Improving a nanobody against a PadR family transcriptional regulator

The target is a PadR family transcriptional regulator from Micrococcales.

Target sequence: MNMRFPFSLGVKHRLSGHVMIEPMKEPGALREWQRGVLSPGVLATLADGAAHGYAIAQYLQHMGIGSLKVGILYPVLNRLEADGLVNSHWSEGDRGPGKKVFEITVLGSQQLQSMREEWPRFATAVANLLDADVARPQN

Starting nanobody, numbered sequentially along the chain: EVKLVESGGGLVQPGGSLRLSCAASGSISNLDLTGWYRQTPGKQRDLVADITDSGTTNYGDSVKGRFTISRDNTKNTVYLQMNSLKPEDTAVYYCYGINEDFDFYWGQGTQVTVSS

Folding the sequences together gives this model.
Amino acid sequence: MNMRFPFSLGVKHRLSGHVMIEPMKEPGALREWQRGVLSPGVLATLADGAAHGYAIAQYLQHMGIGSLKVGILYPVLNRLEADGLVNSHWSEGDRGPGKKVFEITVLGSQQLQSMREEWPRFATAVANLLDADVARPQN
Amino acid sequence: EVKLVESGGGLVQPGGSLRLSCAASGSISNLDLTGWYRQTPGKQRDLVADITDSGTTNYGDSVKGRFTISRDNTKNTVYLQMNSLKPEDTAVYYCYGINEDFDFYWGQGTQVTVSS
């Protein structure tokens, strides 16, 4: 079986012209934020095409989500597959065992679209909460 | 380089138990994730269970509550305790690992057959 990857480490081409986000430092609280956005982040990555775990991790790191270890990313991928939001298949390797390639499903695309529609409101709310000098409304 | 060798498969009656072992010939500490997939003919490999190097476990829905994965770094071995076995658990069970570079390592597979 001969499978082509839509990502061949060409993530740099898709990111030309975008503002690069400095990776967050890794205190414990910021890792909680990373974990909170991995599901939508993975789905968004796969919306542009199938990818194996390394490519997903590299893309998310490049976008500023932070470094992702195997032990963080694969439980999310496995959960997304169990929920029917992604599918997977095994590719052939050049000199050994292939890699697991993930792709978004129709259900996953629908979920991602809902997340995209709600995210701006949620992100604004978080930004307002984190603005320490904003005066609170008085009744 | 890590090589993985499974043992413990066999024939067992429904309701029985088996313990699979996966011995690593290199340091298992080089694998960020280790575990088991299973495969029936004509289907892709399905996740059974895995465990991170920090001890976090994950189980496929069909085995949760019946199977227990553990990892012993001092023995370079991953174990799968399989209880309350059902005919649907019949498959070839493959030990696998993923290193920090996202490379997969596979064992040769061991047959588990659950039949009266």

All structures and binding effects here, however plausible, are computed predictions and have not been measured.

Trial 1 swaps Asp32→Trp in the nanobody's CDR1 and Thr52→Tyr in CDR2, and is predicted to impair binding severely. In the starting design, Asp32 rests against the target's Val70 and Thr52 against its Gly71. The variant has no reliable modelled pose. Two large rings may be too much for such a close approach to a helix, but the starting design remains the current lead.

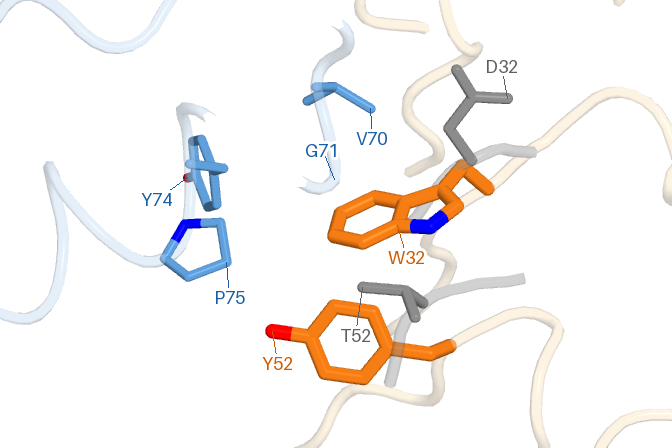
Asp32→Trp and Thr52→Tyr near target Val70, Gly71, Tyr74 and Pro75, with old side chains gray, new ones orange and target residues blue. Only one of the repeated predictions is pictured each time, with dashes for its possible hydrogen bonds; the text counts only contacts that most of the models share.

Trial 2 combines Ser54→Asp in CDR2 with Ile98→Leu in CDR3, and binding is predicted to improve. Neither residue at 54 holds a steady contact, while Leu98 meets target Val70 and Tyr74 just as isoleucine does. Elsewhere, binder Asn58 reaches target Pro75, binder Leu33 loses Tyr74, and binder Lys64 comes near the like-charged target Arg79. These mixed changes do not clearly explain the gain. Both swaps enter the current lead.

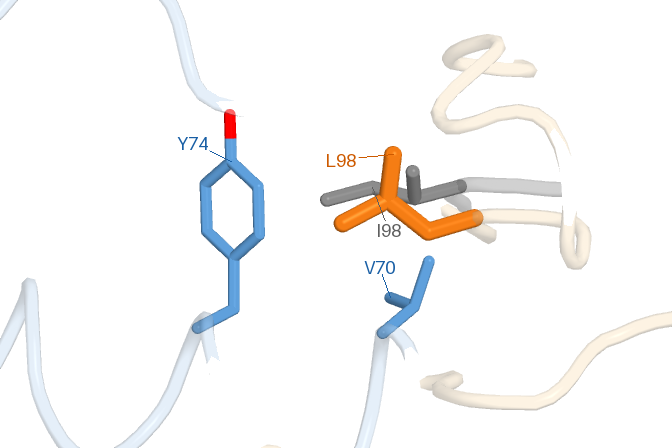
Ile98→Leu beside target Val70 and Tyr74.

In trial 3, Tyr59→Trp in CDR2 joins Phe102→Met and Phe104→Met in CDR3, a set predicted to impair binding greatly. Tyr59 has no lasting contact, but Phe102 sits among target Gly53, Tyr54, Ala57, Val70, Leu73 and Tyr74, and Phe104 lies against Tyr74 and Trp90. The variant cannot be placed with confidence. Methionine is hydrophobic but flexible, and probably stands in poorly for flat, rigid rings.

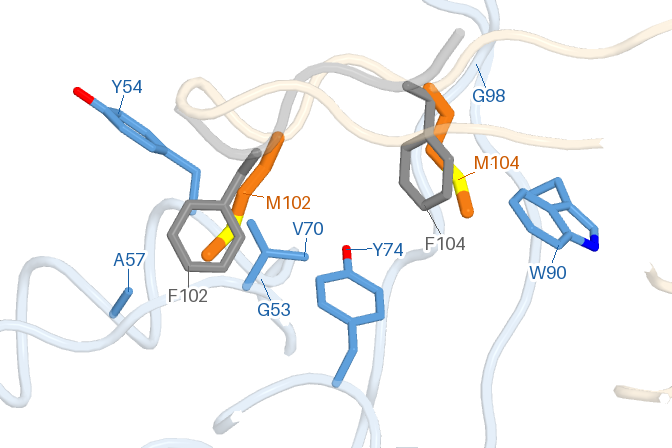
Phe102→Met and Phe104→Met with target Gly53, Tyr54, Ala57, Val70, Tyr74 and Trp90.

Trial 4 makes Asp32→Ser and Leu33→Ile in CDR1, plus Leu98→Asp. Together they are predicted to impair binding. Ser32 trades target Val70 for contact with Lys69 and a hydrogen bond to the Gly71 backbone, and Ile33 keeps Val70. Asp98 also keeps Val70 but loses Tyr74, and binder Asp61 loses its salt bridge to target Arg79. A likely cost is the carboxylate at 98, which must shed water to approach a nonpolar surface.

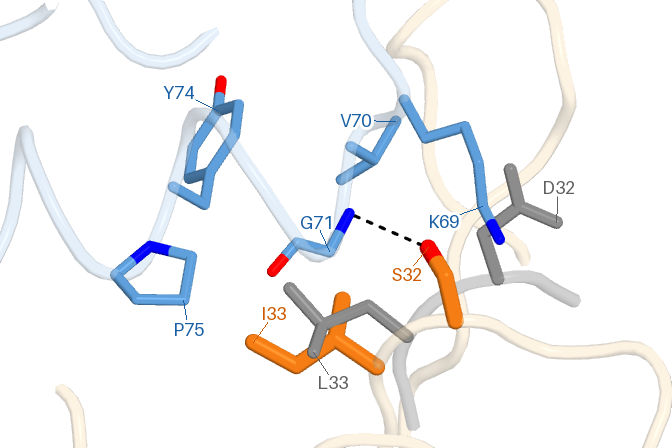
Leu33→Ile and Asp32→Ser near target Lys69, Val70, Gly71 and Tyr74.

Trial 5 brings Asp32→Glu, Leu98→Ile and Phe104→Trp, which are predicted to improve binding. The longer Glu32 keeps its contact with target Val70 and adds a hydrogen bond to that residue's backbone. Ile98 retains Val70 and Tyr74. Trp104 covers Tyr74 and Trp90 as phenylalanine does, and extends to target Lys99 and Lys100. Binder Leu33 regains Tyr74, although the Asp61 salt bridge is among the contacts lost. The added bond and broader ring are plausible contributors, but neither is tested alone. The current lead now differs from the start by Glu32, Asp54 and Trp104.

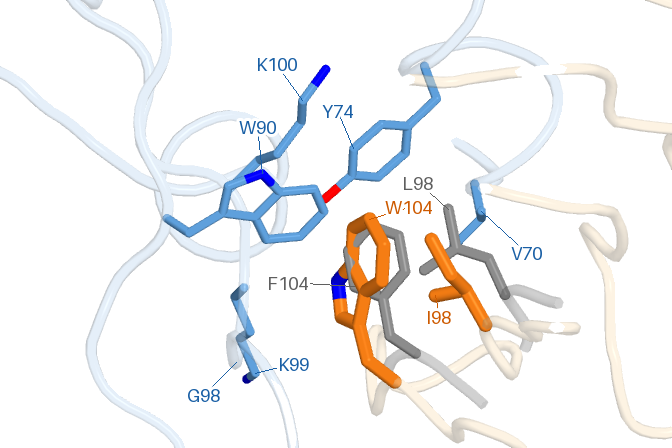
Phe104→Trp and Leu98→Ile with target Val70, Tyr74, Trp90, Lys99 and Lys100.

Trial 6 pairs Leu33→Tyr with Asn58→Glu in CDR2, and the predicted result is much weaker binding. Tyr33 touches the same target residues as leucine, Val70 and Tyr74, and Glu58 turns a glancing contact with target Asn78 into a hydrogen bond. However, the binder's framework residues Gln44 and Arg45 lose interactions with target Trp90. The bulkier ring may shift how the nanobody sits, so a local gain need not help the whole interface.

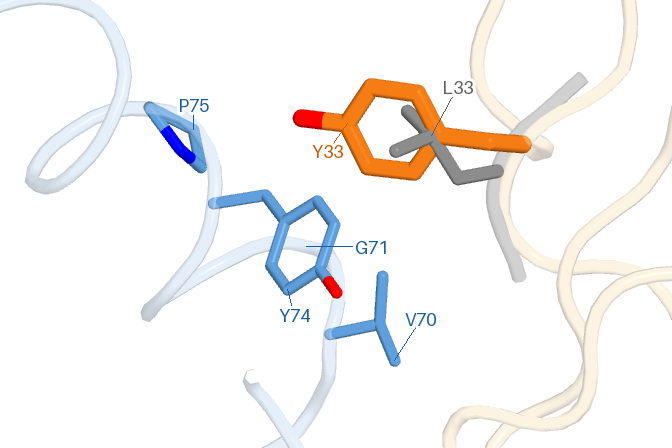
Leu33→Tyr beside target Val70, Gly71, Tyr74 and Pro75.

Trial 7 changes CDR3 with Ile98→Thr, Asn99→Tyr and Phe102→Met. Binding is predicted to be badly impaired, and no dependable pose emerges. In the current lead, Asn99 only brushes target Val70, whereas Ile98 and Phe102 both press against Val70 and Tyr74. A smaller, polar residue at 98 and a lost ring at 102 probably erode the same hydrophobic cluster.

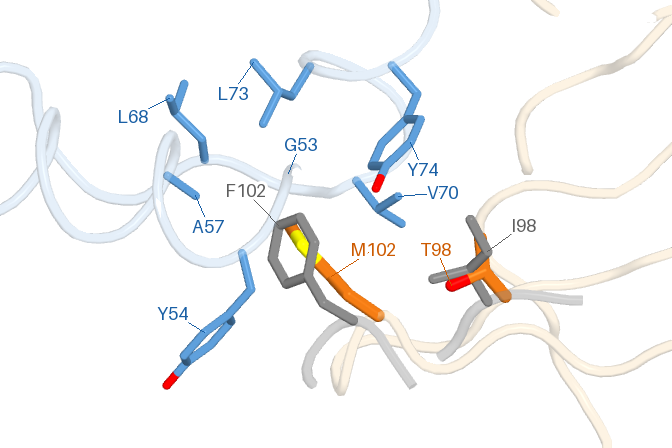
Phe102→Met and Ile98→Thr among target Gly53, Tyr54, Ala57, Val70, Leu73 and Tyr74.

In trial 8, Leu33→Val, Asn58→Thr and Ile98→Leu are predicted to impair binding sharply. The shorter Val33 keeps target Val70 but no longer reaches Tyr74, Thr58 grazes Pro75 instead of Asn78, and Leu98 preserves isoleucine's contacts. Binder Phe102 also loses Tyr74. New hydrogen bonds, from binder Glu32 to the Gly71 backbone and binder Tyr37 to Tyr74, apparently do not compensate. Since Leu98 is part of the gain in trial 2, thinner packing around Tyr74 is a likelier cause than leucine itself.

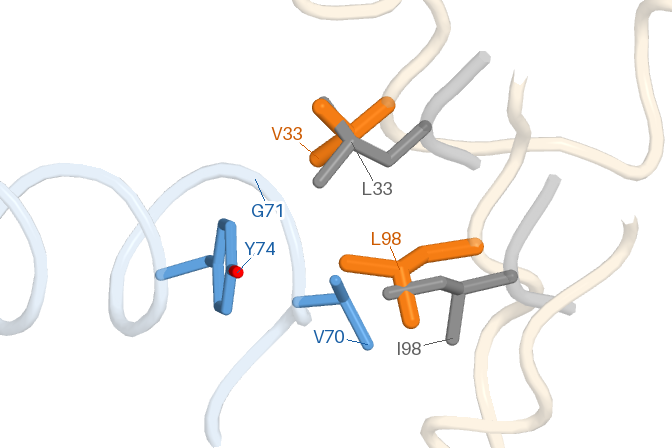
Leu33→Val and Ile98→Leu near target Val70, Gly71 and Tyr74.

Trial 9 introduces Leu33→Lys and Thr52→Ala, with a large predicted loss of binding. Lys33 holds target Val70 but gives up Tyr74, Ala52 no longer stays against Gly71, and binder Arg45 loses its backbone hydrogen bond to Trp90. Placing a charge beside a hydrophobic patch while trimming a nearby contact plausibly loosens the hold on this helix.

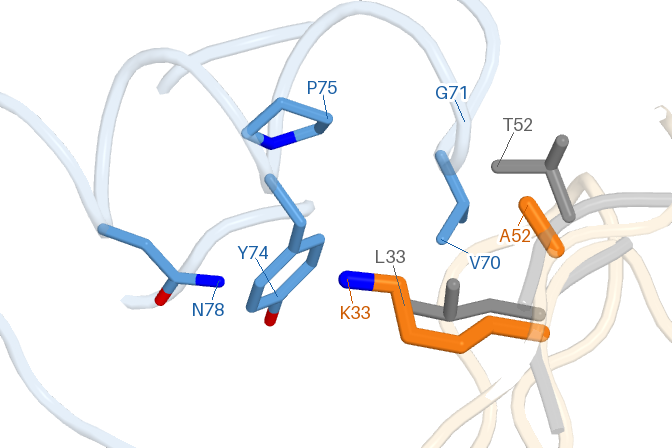
Leu33→Lys and Thr52→Ala near target Val70, Gly71, Tyr74 and Pro75.

Trial 10 takes Ile28→Thr in CDR1 together with Asn58→His, and the pair is predicted to improve binding. Position 28 has no steady target contact before or after. Where Asn58 skims target Asn78, His58 settles against Pro75, and a flat ring is a good partner for proline's nonpolar ring. This is the visible gain, though Thr28 may contribute indirectly. Arg45 loses the same bond as in trial 9, so that bond seems dispensable. Both swaps join the current lead.

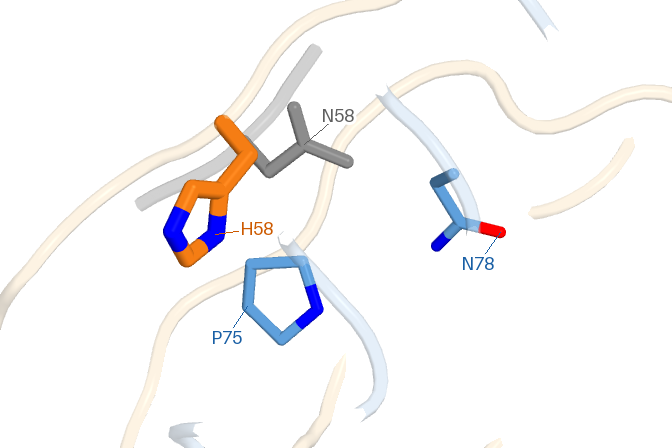
Asn58→His beside target Pro75 and Asn78.

For trial 11, the swaps are Glu32→Trp, Ile98→Thr and Phe102→Tyr. They are predicted to impair binding heavily, leaving the pose uncertain. In the current lead, Glu32 touches target Lys69 and Val70 and hydrogen bonds to the backbone of Val70 and Gly71. Tryptophan cannot offer the same acceptor atoms, while Thr98 and Tyr102 would each bring a hydroxyl into largely nonpolar surroundings. Any of these could be responsible.

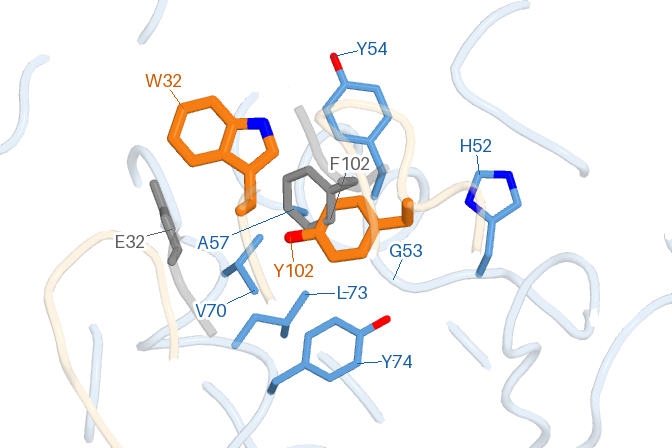
Phe102→Tyr and Glu32→Trp with target Gly53, Tyr54, Ala57, Val70, Leu73 and Tyr74.

Trial 12 couples Thr52→Ala with Trp104→Leu, and predicted binding falls steeply. Ala52 makes only faint contact with target Gly71. Leu104 keeps Trp90 but loses Tyr74 and Lys100, which suggests that spanning the target's helix and strands takes a broad ring. Ala52 also appears in trial 9, however, and may share the cost.

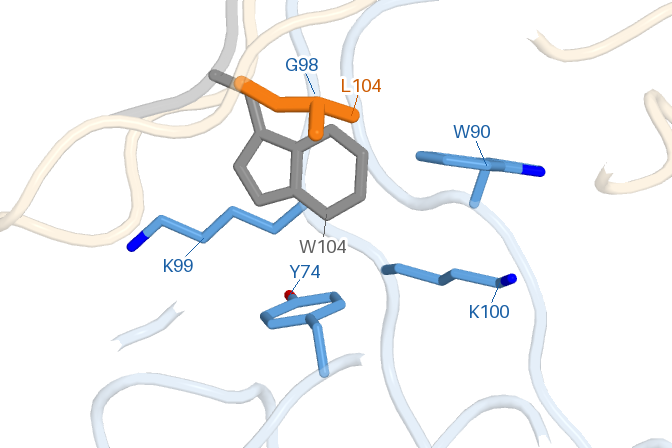
Trp104→Leu near target Tyr74, Trp90, Lys99 and Lys100.

In trial 13, Thr52→Arg and the CDR3 swap Glu100→Tyr are predicted to impair binding markedly. Arg52 keeps target Gly71 and adds a hydrogen bond to its backbone, while position 100 remains at the fringe of Val70. Binder Asp53, though, loses its salt bridge to target Lys69. Both swaps make the nanobody more positive near that lysine, which may outweigh the new bond.

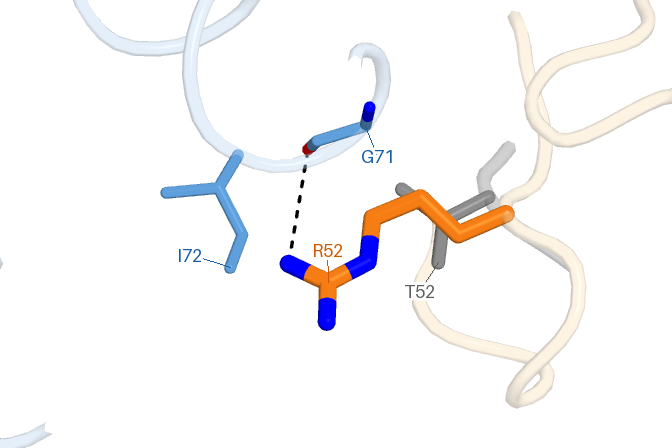
Thr52→Arg beside target Gly71 and Ile72.

Trial 14 applies Leu33→Asn, Asp53→Glu in CDR2 and Phe102→Ile. The prediction is strongly impaired binding, with no trustworthy placement of the nanobody. Glu53 preserves the charge that pairs with target Lys69, albeit on a longer arm. The more drastic changes are probably the polar amide at 33 and the branched chain at 102, both replacing residues that cover target Val70 and Tyr74.

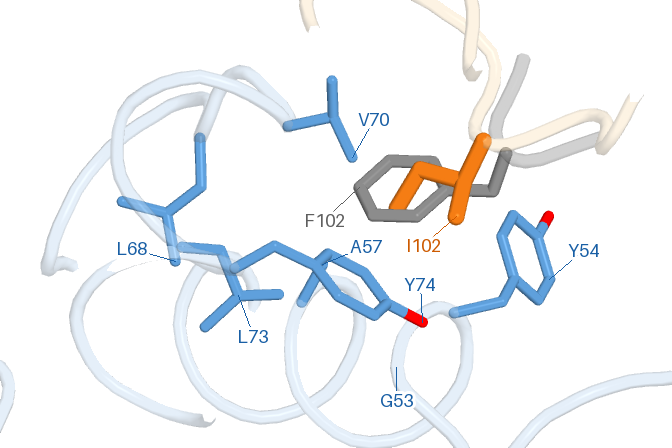
Phe102→Ile among target Gly53, Tyr54, Ala57, Val70, Leu73 and Tyr74.

Trial 15 installs glutamines through Glu32→Gln, Asp50→Gln in CDR2 and Asn99→Gln, and is predicted to impair binding. Gln32 retains target Val70 and its backbone hydrogen bond but loses Lys69 and Gly71. Gln50 gains a hydrogen bond to Asn78, Gln99 stays marginal, and binder His58 shifts from Pro75 to Asn78. Losing the acid near Lys69 and the ring contact with Pro75 could explain the decline.

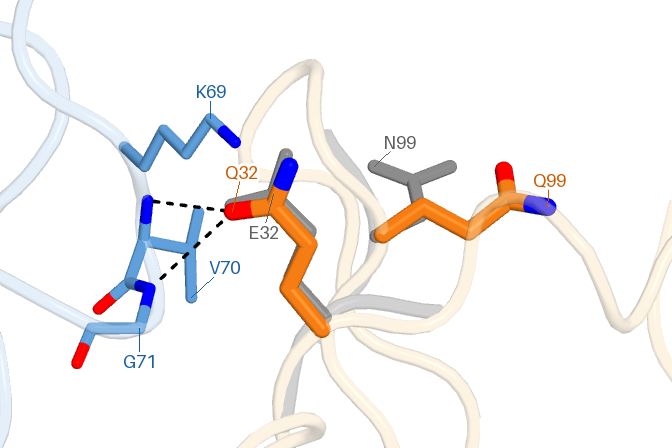
Glu32→Gln and Asn99→Gln near target Lys69, Val70 and Gly71.

Trial 16 makes Thr34→Val in CDR1 and Thr57→Pro in CDR2, which are predicted to leave binding essentially unchanged. Neither position engages the target steadily with either side chain, consistent with the neutral result. The swaps are not carried forward.

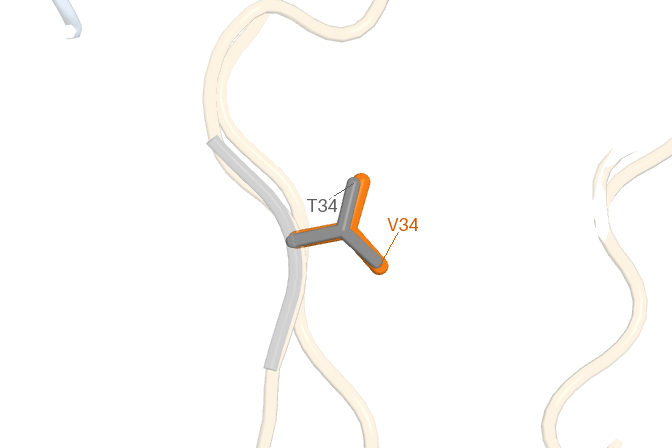
Thr34→Val, with no target residue close enough to be drawn.

Trial 17 combines Leu33→Ile, Thr52→Ser and Phe102→Trp, and binding is predicted to be impaired. Ile33 adds target Gly71 to its contacts, and Trp102 keeps all of phenylalanine's partners while reaching Leu77. Ser52, however, only skims Gly71 and Pro75, and binder Leu47 loses target Asn78. The contacts do not settle the cause, but touching more residues evidently does not guarantee a better predicted fit.

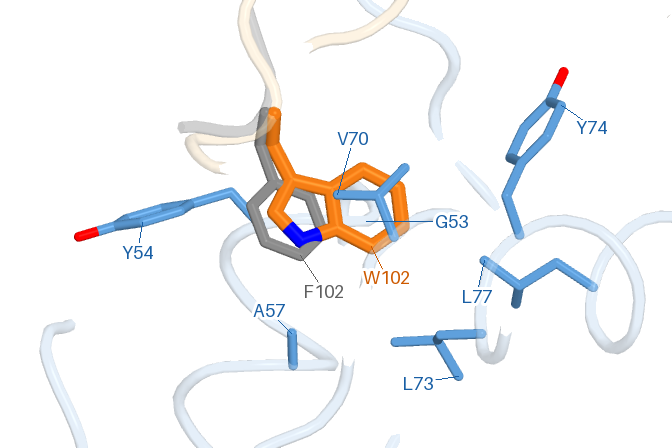
Phe102→Trp among target Gly53, Tyr54, Ala57, Val70, Leu73, Tyr74 and Leu77.

The best design overall comes from trial 10 and carries Ile28→Thr, Asp32→Glu, Ser54→Asp, Asn58→His and Phe104→Trp. It is predicted to bind far better than the start, with a confidently modelled interface.

Final sequence: EVKLVESGGGLVQPGGSLRLSCAASGSTSNLELTGWYRQTPGKQRDLVADITDDGTTHYGDSVKGRFTISRDNTKNTVYLQMNSLKPEDTAVYYCYGINEDFDWYWGQGTQVTVSS

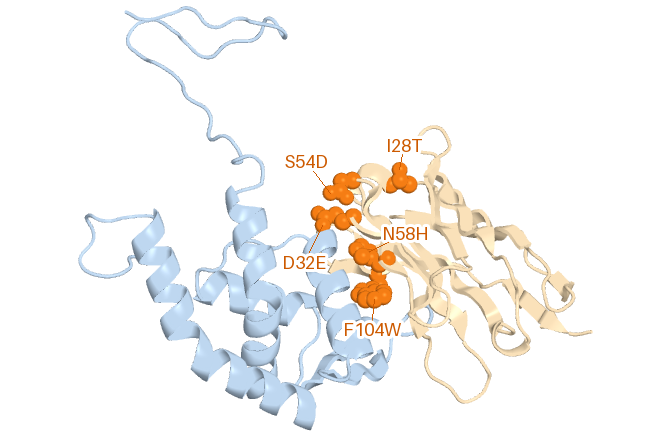
The whole final complex, with the target pale blue, the binder pale orange and side chains that differ from the start as orange spheres.

Because every trial combines swaps, the preferences at single positions are inferences. The predictions favor a hydrophobic core around target Val70 and Tyr74, built from binder Leu33, isoleucine or possibly leucine at 98, and Phe102, which also reaches Gly53, Tyr54, Ala57 and Leu73. They favor a broad aromatic at 104, preferably tryptophan, linking target Tyr74 to Trp90 and Lys100. The binder's framework residues Tyr37, Gln44, Arg45 and Trp106 surround Trp90 as well, though none is varied here.

Around that core, the predictions favor binder Glu32 at the backbone of target Val70 and Gly71, Thr52 against Gly71, Asp53 paired with Lys69, and His58 against Pro75. They disfavor polar or charged residues at 33 and 98, tryptophan at 32, smaller or bulkier replacements at 33 and 52, loss of the ring at 102 or 104, and new hydrogen bonds gained at the expense of existing packing or charge pairing.